# Designing a minibinder against an SCP2 domain

A methionine on one of the target's helices lies amid leucines, a tyrosine and a phenylalanine, forming an oily patch with charged residues along its edge. The target is an SCP2 domain-containing protein from Alphaproteobacteria, and the binder is an 89-residue helical miniprotein. Every structure and binding outcome here is computed rather than measured.

Target sequence: MTLRSLADLVNDDVALVRRGRYLSTSFIVGIGKDDWLVTVENGKIADVKTPPPLMASSAFAIRASKSVWDALWKPFPAPGYHDIFAMTKSGEMTIDGDLYPMMANLQYLKDILAAPRGNS

Starting binder: GKSKKEQLKEVLENKYKEIREMFSKVPKDTFDTLHDVMLFLTDQYDVDSEEGLEKIKLLKEAAGKQFGEDGKEIAKELLKVRDEFVKEN

Computed backbone of the complex, before any changes:
Amino acid sequence: MTLRSLADLVNDDVALVRRGRYLSTSFIVGIGKDDWLVTVENGKIADVKTPPPLMASSAFAIRASKSVWDALWKPFPAPGYHDIFAMTKSGEMTIDGDLYPMMANLQYLKDILAAPRGNS
Amino acid sequence: GKSKKEQLKEVLENKYKEIREMFSKVPKDTFDTLHDVMLFLTDQYDVDSEEGLEKIKLLKEAAGKQFGEDGKEIAKELLKVRDEFVKEN
């Protein structure tokens, strides 16, 4: 499972894009040792790169082991793995950097990071 | 001993049912998201830090914009739990 299809999974969902319409940012998704740079422009996924370009900046980073992301992306995740914030509570997922874009777009971030679940 | 962070996290968990019932008409996912983010912020900052308090106040404003007045009120109740804990500890 990868983030390569994220733009396709998100950008055609009009309601989801609308939910994030005030968000324009770049952030890191850390899947084990692999960093992915995700760029959002007004709620659309504008770009997804791995590895991030040299000298790329990001507002914040969300990191977990590959097995934790795989657990989130199962069609029917176990309790505690259904939601990124349940996993930050358990310490299995970390969020670092500028927390305001996350706090201002809670449901949007939950939805886009769960989107690969539908592509299993 | 438990650290003050761990103690506050336990208080927030122990108060879950009480606060949830005050907002029983709010979707459970919305409530749980705000409760979980409050626990996250409690873990990231020292209990009585000015930085932590500022982030919780930002959560309150952000919750209002995303989820309306109910979201703001949920975050406000969670902040009251933190403030009471700080006064007593």
């Amino acid at each position: 499972m990868t983030l390569r299809s994220l733009a396709d999974l998100v950008n055609d969902d009009v309601a989801l894009v609308r939910r994030g319409r005030y968000l324009s940012t770049s952030f890191i998704v850390g899947i084990g040792k692999d960093d992915w740079l995700v760029t959002v422009e007004n709620g659309k996924i504008a770009d997804v790169k791995t590895p991030p370009p040299l000298m790329a900046s990001s507002a914040f980073a969300i990191r977990a082991s590959k097995s934790v992301w795989d657990a989130l992306w199962k069609p029917f995740p176990a309790p505690g793995y259904h939601d990124i914030f349940a996993m930050t509570k358990s310490g299995e997922m970390t969020i670092d950097g500028d927390l305001y874009p996350m706090m201002a777009n809670l449901q949007y971030l939950k939805d886009i990071l769960a989107a690969p679940r539908g592509n299993s | 001993g438990k650290s003050k962070k761990e103690q506050l996290k336990e208080v927030l968990e122990n108060k879950y049912k009480e606060i949830r019932e005050m907002f029983s008409k709010v979707p459970k996912d919305t409530f749980d998201t705000l409760h979980d983010v409050m626990l996250f912020l409690t873990d990231q900052y020292d209990v009585d830090s000015e930085e932590g308090l500022e982030k919780i106040k930002l959560l309150k404003e952000a919750a209002g914009k995303q989820f309306g007045e109910d979201g703001k009120e949920i975050a406000k109740e969670l902040l009251k739990v933190r403030d009471e804990f700080v006064k007593e500890n």

At the start, binder helix 2 lies across target F85, K89 and I95, while helix 3 meets the target stretch from Y100 to L106. Each trial makes substitutions in the best binder so far, called the reference.

## Trial 1

Problem: Does Q44E+L58I+Q66R disrupt the binder's association with the target?

Solution: Yes, predicted association is severely disrupted, and no reliable pose emerges. In the reference, Q44 grazes target I95, L58 rests on target Y100, and Q66 hydrogen-bonds to the target backbone from M103 to L106. A long, positive arginine may suit that backbone poorly, but any of the three substitutions could be responsible.

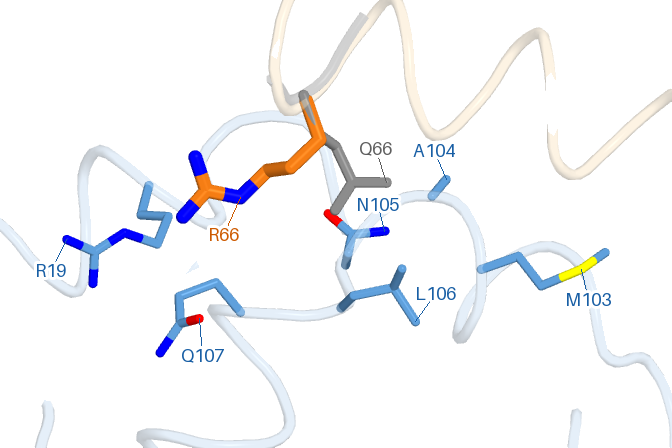
Q66R, laid onto the earlier pose near target M103 to Q107, with the old side chain gray, the new one orange and target residues blue. These views use one predicted model apiece and draw its polar contacts as dashes; the text goes by what most predictions agree on, which may be fewer bonds.

## Trial 2

Problem: Is E13D+L41H+K55F an improvement or a regression in binding?

Solution: A large predicted regression, with no dependable placement. Binder E13 and K55 only skim target K89 and M103, respectively, whereas L41 presses against M103. Putting a polar histidine against that methionine is one plausible cost.

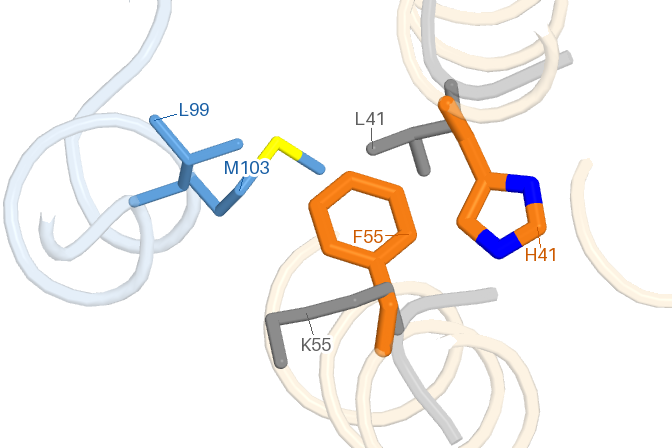
K55F and L41H beside target L99 and M103.

## Trial 3

Problem: If E13H+L59F+Q66D were made, would binding suffer?

Solution: Yes, modelled binding would suffer. Binder H13 still skims target K89, and F59 still meets target M103. At position 66, however, aspartate keeps its backbone hydrogen bond only to target L106, perhaps because it is shorter than glutamine.

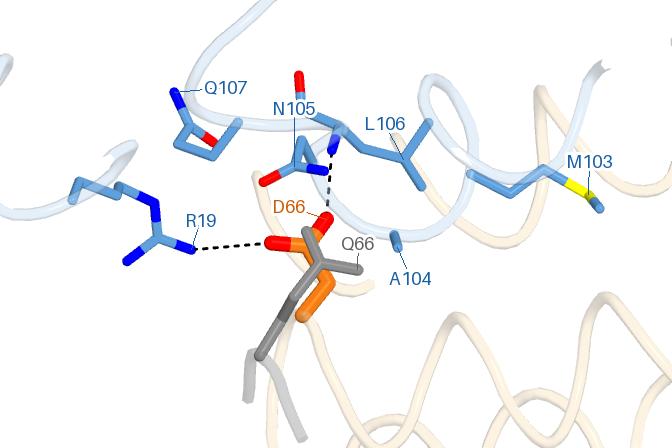
Q66D with target R19 and M103 to Q107.

## Trial 4

Problem: Does Y45T reduce affinity for the target?

Solution: Yes, predicted affinity decreases. Y45, in a binder loop, brushes target L99, while threonine makes no lasting contact. So light a touch hardly explains the loss; the ring may also support the binder's own fold.

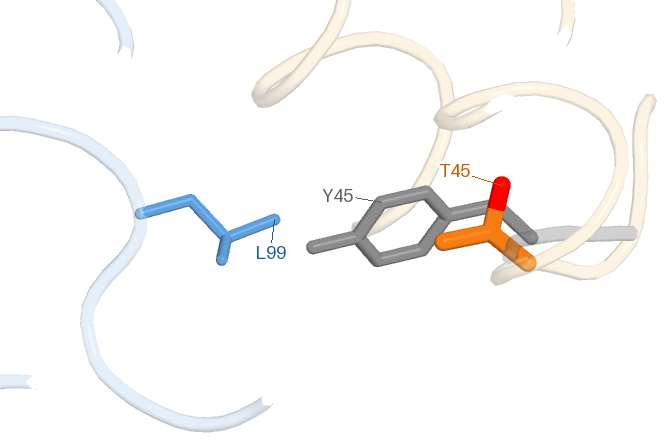
Y45T near target L99.

## Trial 5

Problem: What is the net effect of V37I+F40L on binding?

Solution: A large predicted loss. Binder I37 adds target M103 to its contacts with F85 and L106. But where binder F40 spans target T88, I95 and L99, leucine reaches only F85, and binder L39 and L41 lose their former partners. The smaller side chain probably underfills the space between target helices and strand, though it is not tested alone.

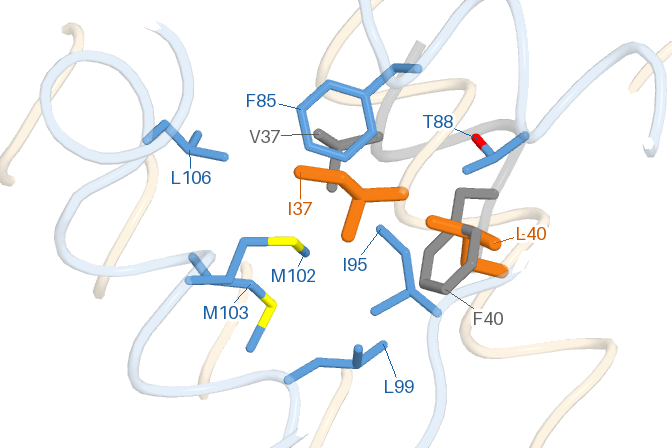
F40L and V37I among target F85, T88, I95, L99, M103 and L106.

## Trial 6

Problem: Does D29L+Q44M+F67Y disrupt association?

Solution: Yes, severely: the prediction finds no trustworthy arrangement. Leucine cannot keep the salt bridge from binder D29 to target K110. Binder Q44 and F67 lie at the fringes of target I95 and L106, where methionine adds greasiness and tyrosine a hydroxyl. Their separate effects are unknown.

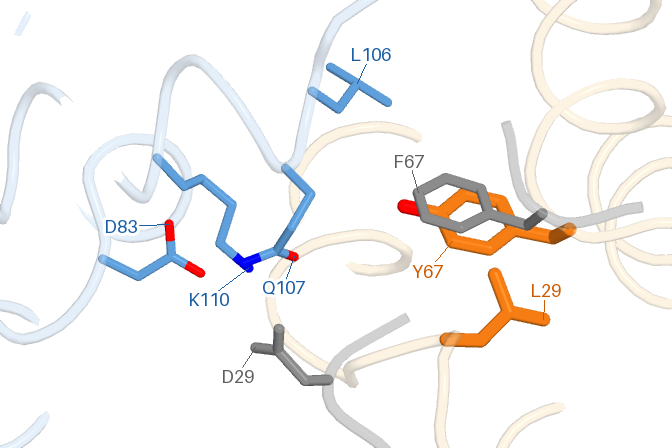
D29L and F67Y, laid onto the earlier pose near target D83, L106, Q107 and K110.

## Trial 7

Problem: Is D29S+D36N+Q66E an improvement or a regression?

Solution: A predicted regression. Neutralizing binder positions 29 and 36 relieves their repulsion with target D83 but removes the salt bridges to target K110 and K89. Binder E66 bonds to the target backbone at L106 and Q107, giving up M103 to N105. The combination loses out, which need not hold for each part.

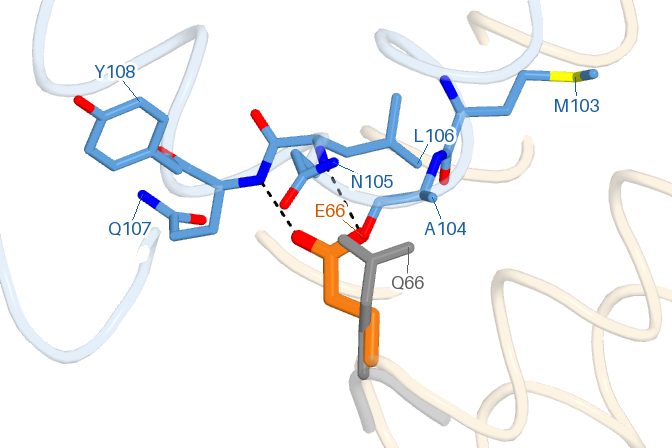
Q66E beside target M103 to Y108.

## Trial 8

Problem: If D36E were made, would binding suffer?

Solution: Yes, predicted binding would suffer greatly, leaving no credible pose. Binder D36 lies against target F85, between attractive K89 and repulsive D83. Glutamate keeps the charge and adds one methylene, which suggests little room for extra length here.

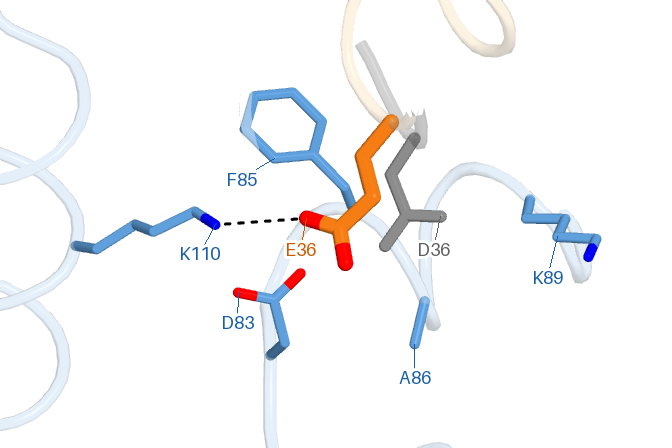
D36E among target D83, F85, A86, K89 and K110.

## Trial 9

Problem: Does L39I+K55M+A62I reduce affinity?

Solution: Yes, predicted affinity falls sharply. Binder I39 loosens its hold on target K89, M55 meets target L99, and I62 presses on target M103 and A104, which alanine only grazed. The binder shifts, parting its T33 from target L106 and its Q66 from target A104. Bulk at position 62 may wedge the surfaces apart.

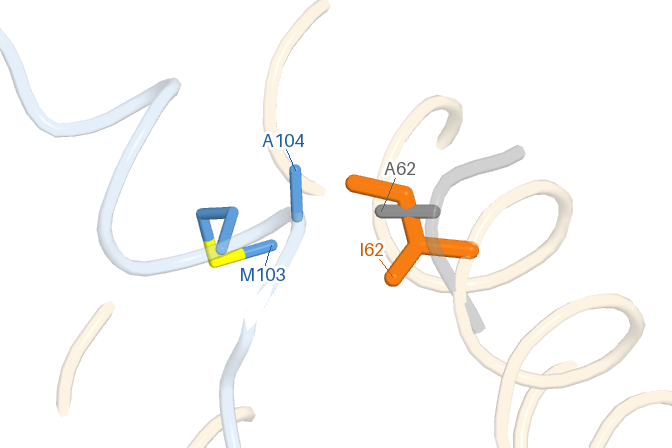
A62I against target M103 and A104.

## Trial 10

Problem: What is the net effect of E13A on binding?

Solution: No net effect is predicted, so the reference stays. E13, on binder helix 1, makes only glancing contact with target K89, and alanine makes none that lasts. This peripheral charge appears dispensable here.

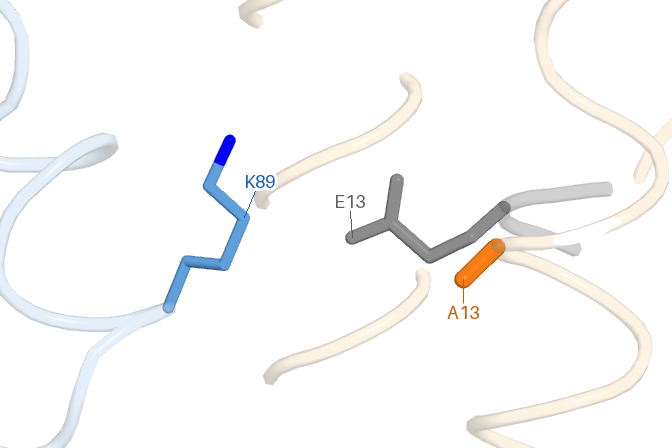
E13A near target K89.

## Trial 11

Problem: Does D36N+Q44K disrupt association?

Solution: No, predicted association is promoted, and this variant becomes the reference. Binder N36 gives up the salt bridge to target K89 but nestles against F85 and K89 without repelling D83. Where Q44 only grazed the target strand, K44 hydrogen-bonds to the I95 backbone, pairs with D96 and leans on nearby L99. Either substitution could supply the gain.

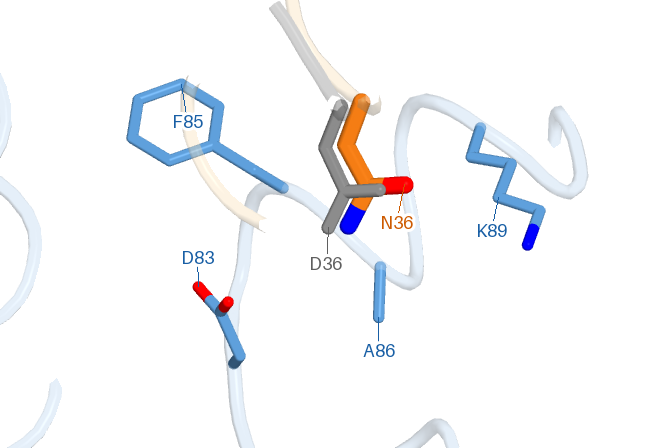
D36N among target D83, F85, A86 and K89.

## Trial 12

Problem: Is T33E+K44Q+E88N an improvement or a regression?

Solution: Neither; predicted binding is on par, and the reference stays. Binder E33 trades threonine's contacts with target F85 and L106 for a salt bridge to K110, which binder D29 loses, and it sits close to the like charge of target D83. Binder Q44 retains only target L99, and binder position 88 stays off the interface. Gains and losses may cancel.

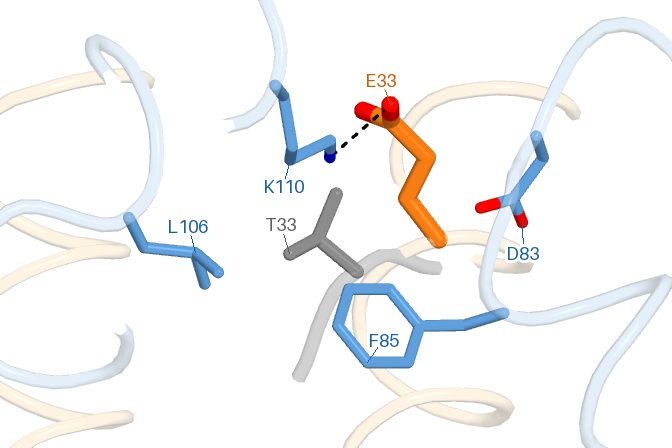
T33E with target D83, F85, L106 and K110.

## Trial 13

Problem: If V37I were made, would binding suffer?

Solution: Yes, computed binding would suffer. Valine and isoleucine both lie against target F85 and L106, so the contacts do not explain the loss. In this setting, the extra carbon finds no new partner.

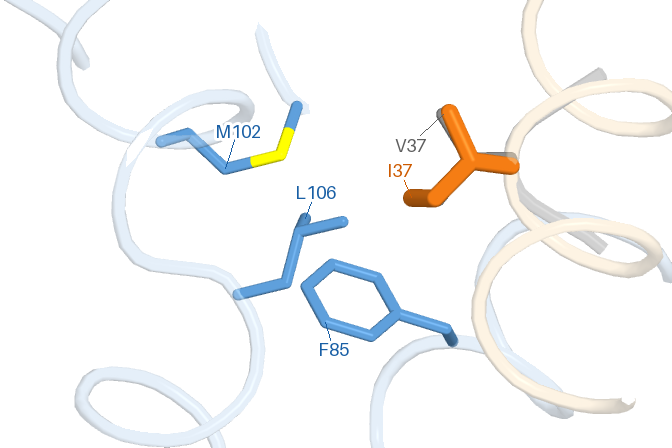
V37I beside target F85, M102 and L106.

## Trial 14

Problem: Does L58H reduce affinity?

Solution: No, predicted affinity increases, and L58H joins the reference. Binder L58 now touches target M103, while histidine reaches both M103 and Y100; binder K55 also settles against Y100. A flat, partly polar ring plausibly suits the tyrosine better than a branched aliphatic chain.

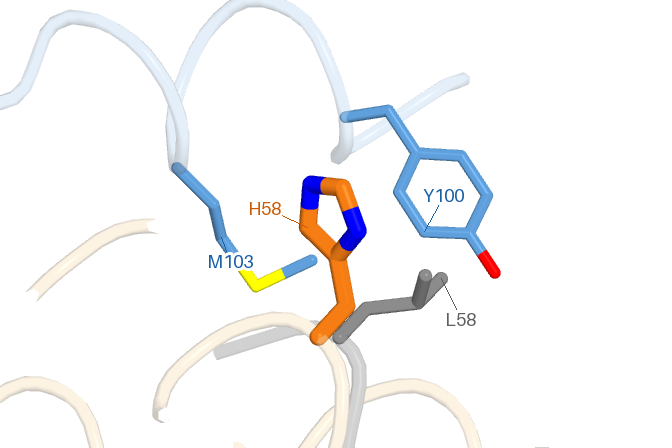
L58H with target Y100 and M103.

## Trial 15

Problem: What is the net effect of V37I+K60L+Q66E on binding?

Solution: A predicted gain, and all three substitutions carry forward. Binder I37 now contacts target F85 and M103 instead of F85 and L106. Binder E66 lies along target A104 to Q107, bonding to the L106 and Q107 backbone, where a carboxylate can accept hydrogen bonds from amides. Position 60 stays off the target, while its neighbor L59 gains target L99 and Y100. V37I alone is unfavorable in trial 13, so context appears to matter, and no single substitution earns the credit.

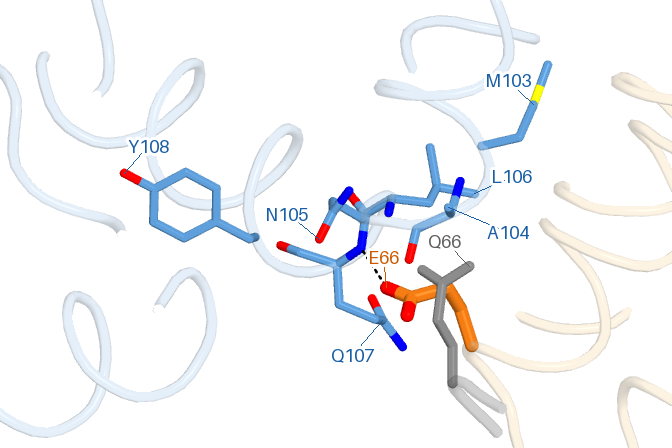
Q66E alongside target M103 to Y108.

## Trial 16

Problem: Does L41M+L59D+E66F disrupt association?

Solution: Yes, modelled association is badly disrupted. Binder M41 makes firmer contact with target M103, but D59 loses target L99 and places a charge on the oily patch. Binder F66 retains only target L106, and its ring cannot replace glutamate's hydrogen bonds. Both mismatches are likely costs.

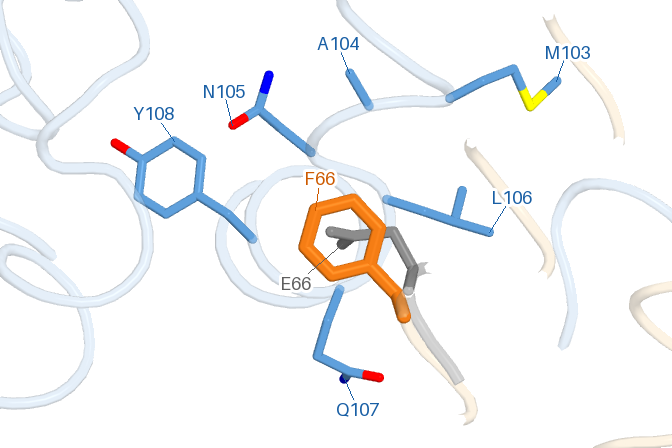
E66F beside target M103 to Y108.

## Trial 17

Problem: Is F40Y+L59I+A63K an improvement or a regression?

Solution: A large predicted regression, without a reliable pose. In the reference, F40 sits among target F85, T88, I95 and L99, L59 covers target L99, Y100 and M103, and A63 abuts M103. An added hydroxyl, altered branching or a long charged chain could each upset this close fit.

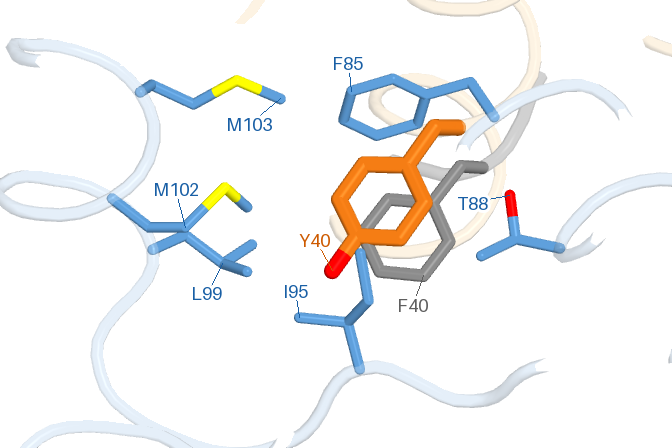
F40Y among target F85, T88, I95, L99, M102 and M103.

## Trial 18

Problem: If D29S+K44Q were made, would binding suffer?

Solution: No, predicted binding would hold steady, and the reference stays. Binder S29 loses aspartate's hydrogen bond to target H82. Binder Q44 drops the salt bridge to target D96 but keeps the I95 backbone bond. As in trial 12, that salt bridge seems optional.

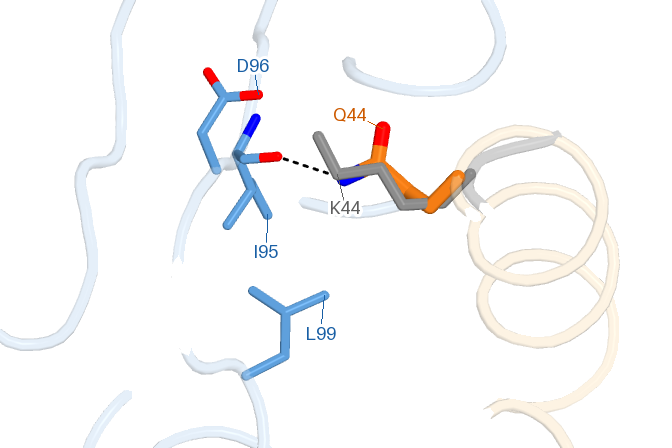
K44Q near target I95, D96 and L99.

## What this target wants

The best design comes from trial 15 and carries D36N+V37I+Q44K+L58H+K60L+Q66E. It is predicted to bind far better than the start, with a confidently modelled interface.

Final binder: GKSKKEQLKEVLENKYKEIREMFSKVPKDTFDTLHNIMLFLTDKYDVDSEEGLEKIKHLLEAAGKEFGEDGKEIAKELLKVRDEFVKEN

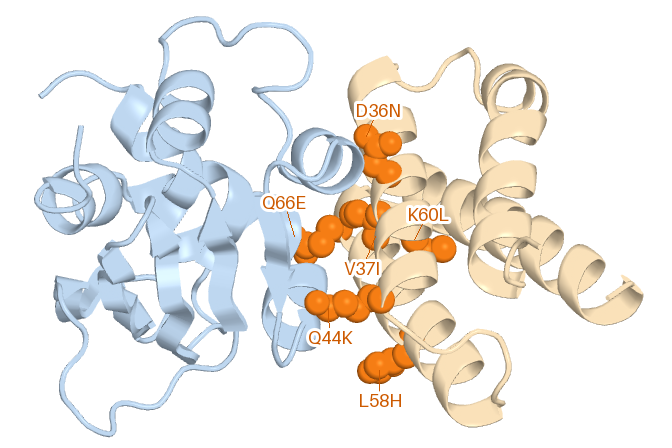
The final complex, with the target pale blue, the binder pale orange and side chains that differ from the start as orange spheres.

The predictions favor a closely fitted hydrophobic center. Binder F40 occupies the space among target F85, T88, I95 and L99, with binder Y45 also against L99. Binder L59 and the small A62 and A63 cover target M103, while a histidine ring at 58 meets target Y100. Position 37 takes valine or isoleucine, depending on its surroundings.

Around that center, they favor polar side chains of suitable length: a short one such as asparagine at binder 36, lysine or glutamine at 44 by the target strand, and glutamate or glutamine at 66 to bond with the target backbone near L106. Peripheral salt bridges appear more negotiable.

The clearest things to avoid are glutamate at 36 and threonine at 45, each unfavorable alone. Evidence from combined substitutions also argues, less firmly, against replacing F40, enlarging A62 or A63, putting charge at 59, or giving up the hydrogen bonds at 66.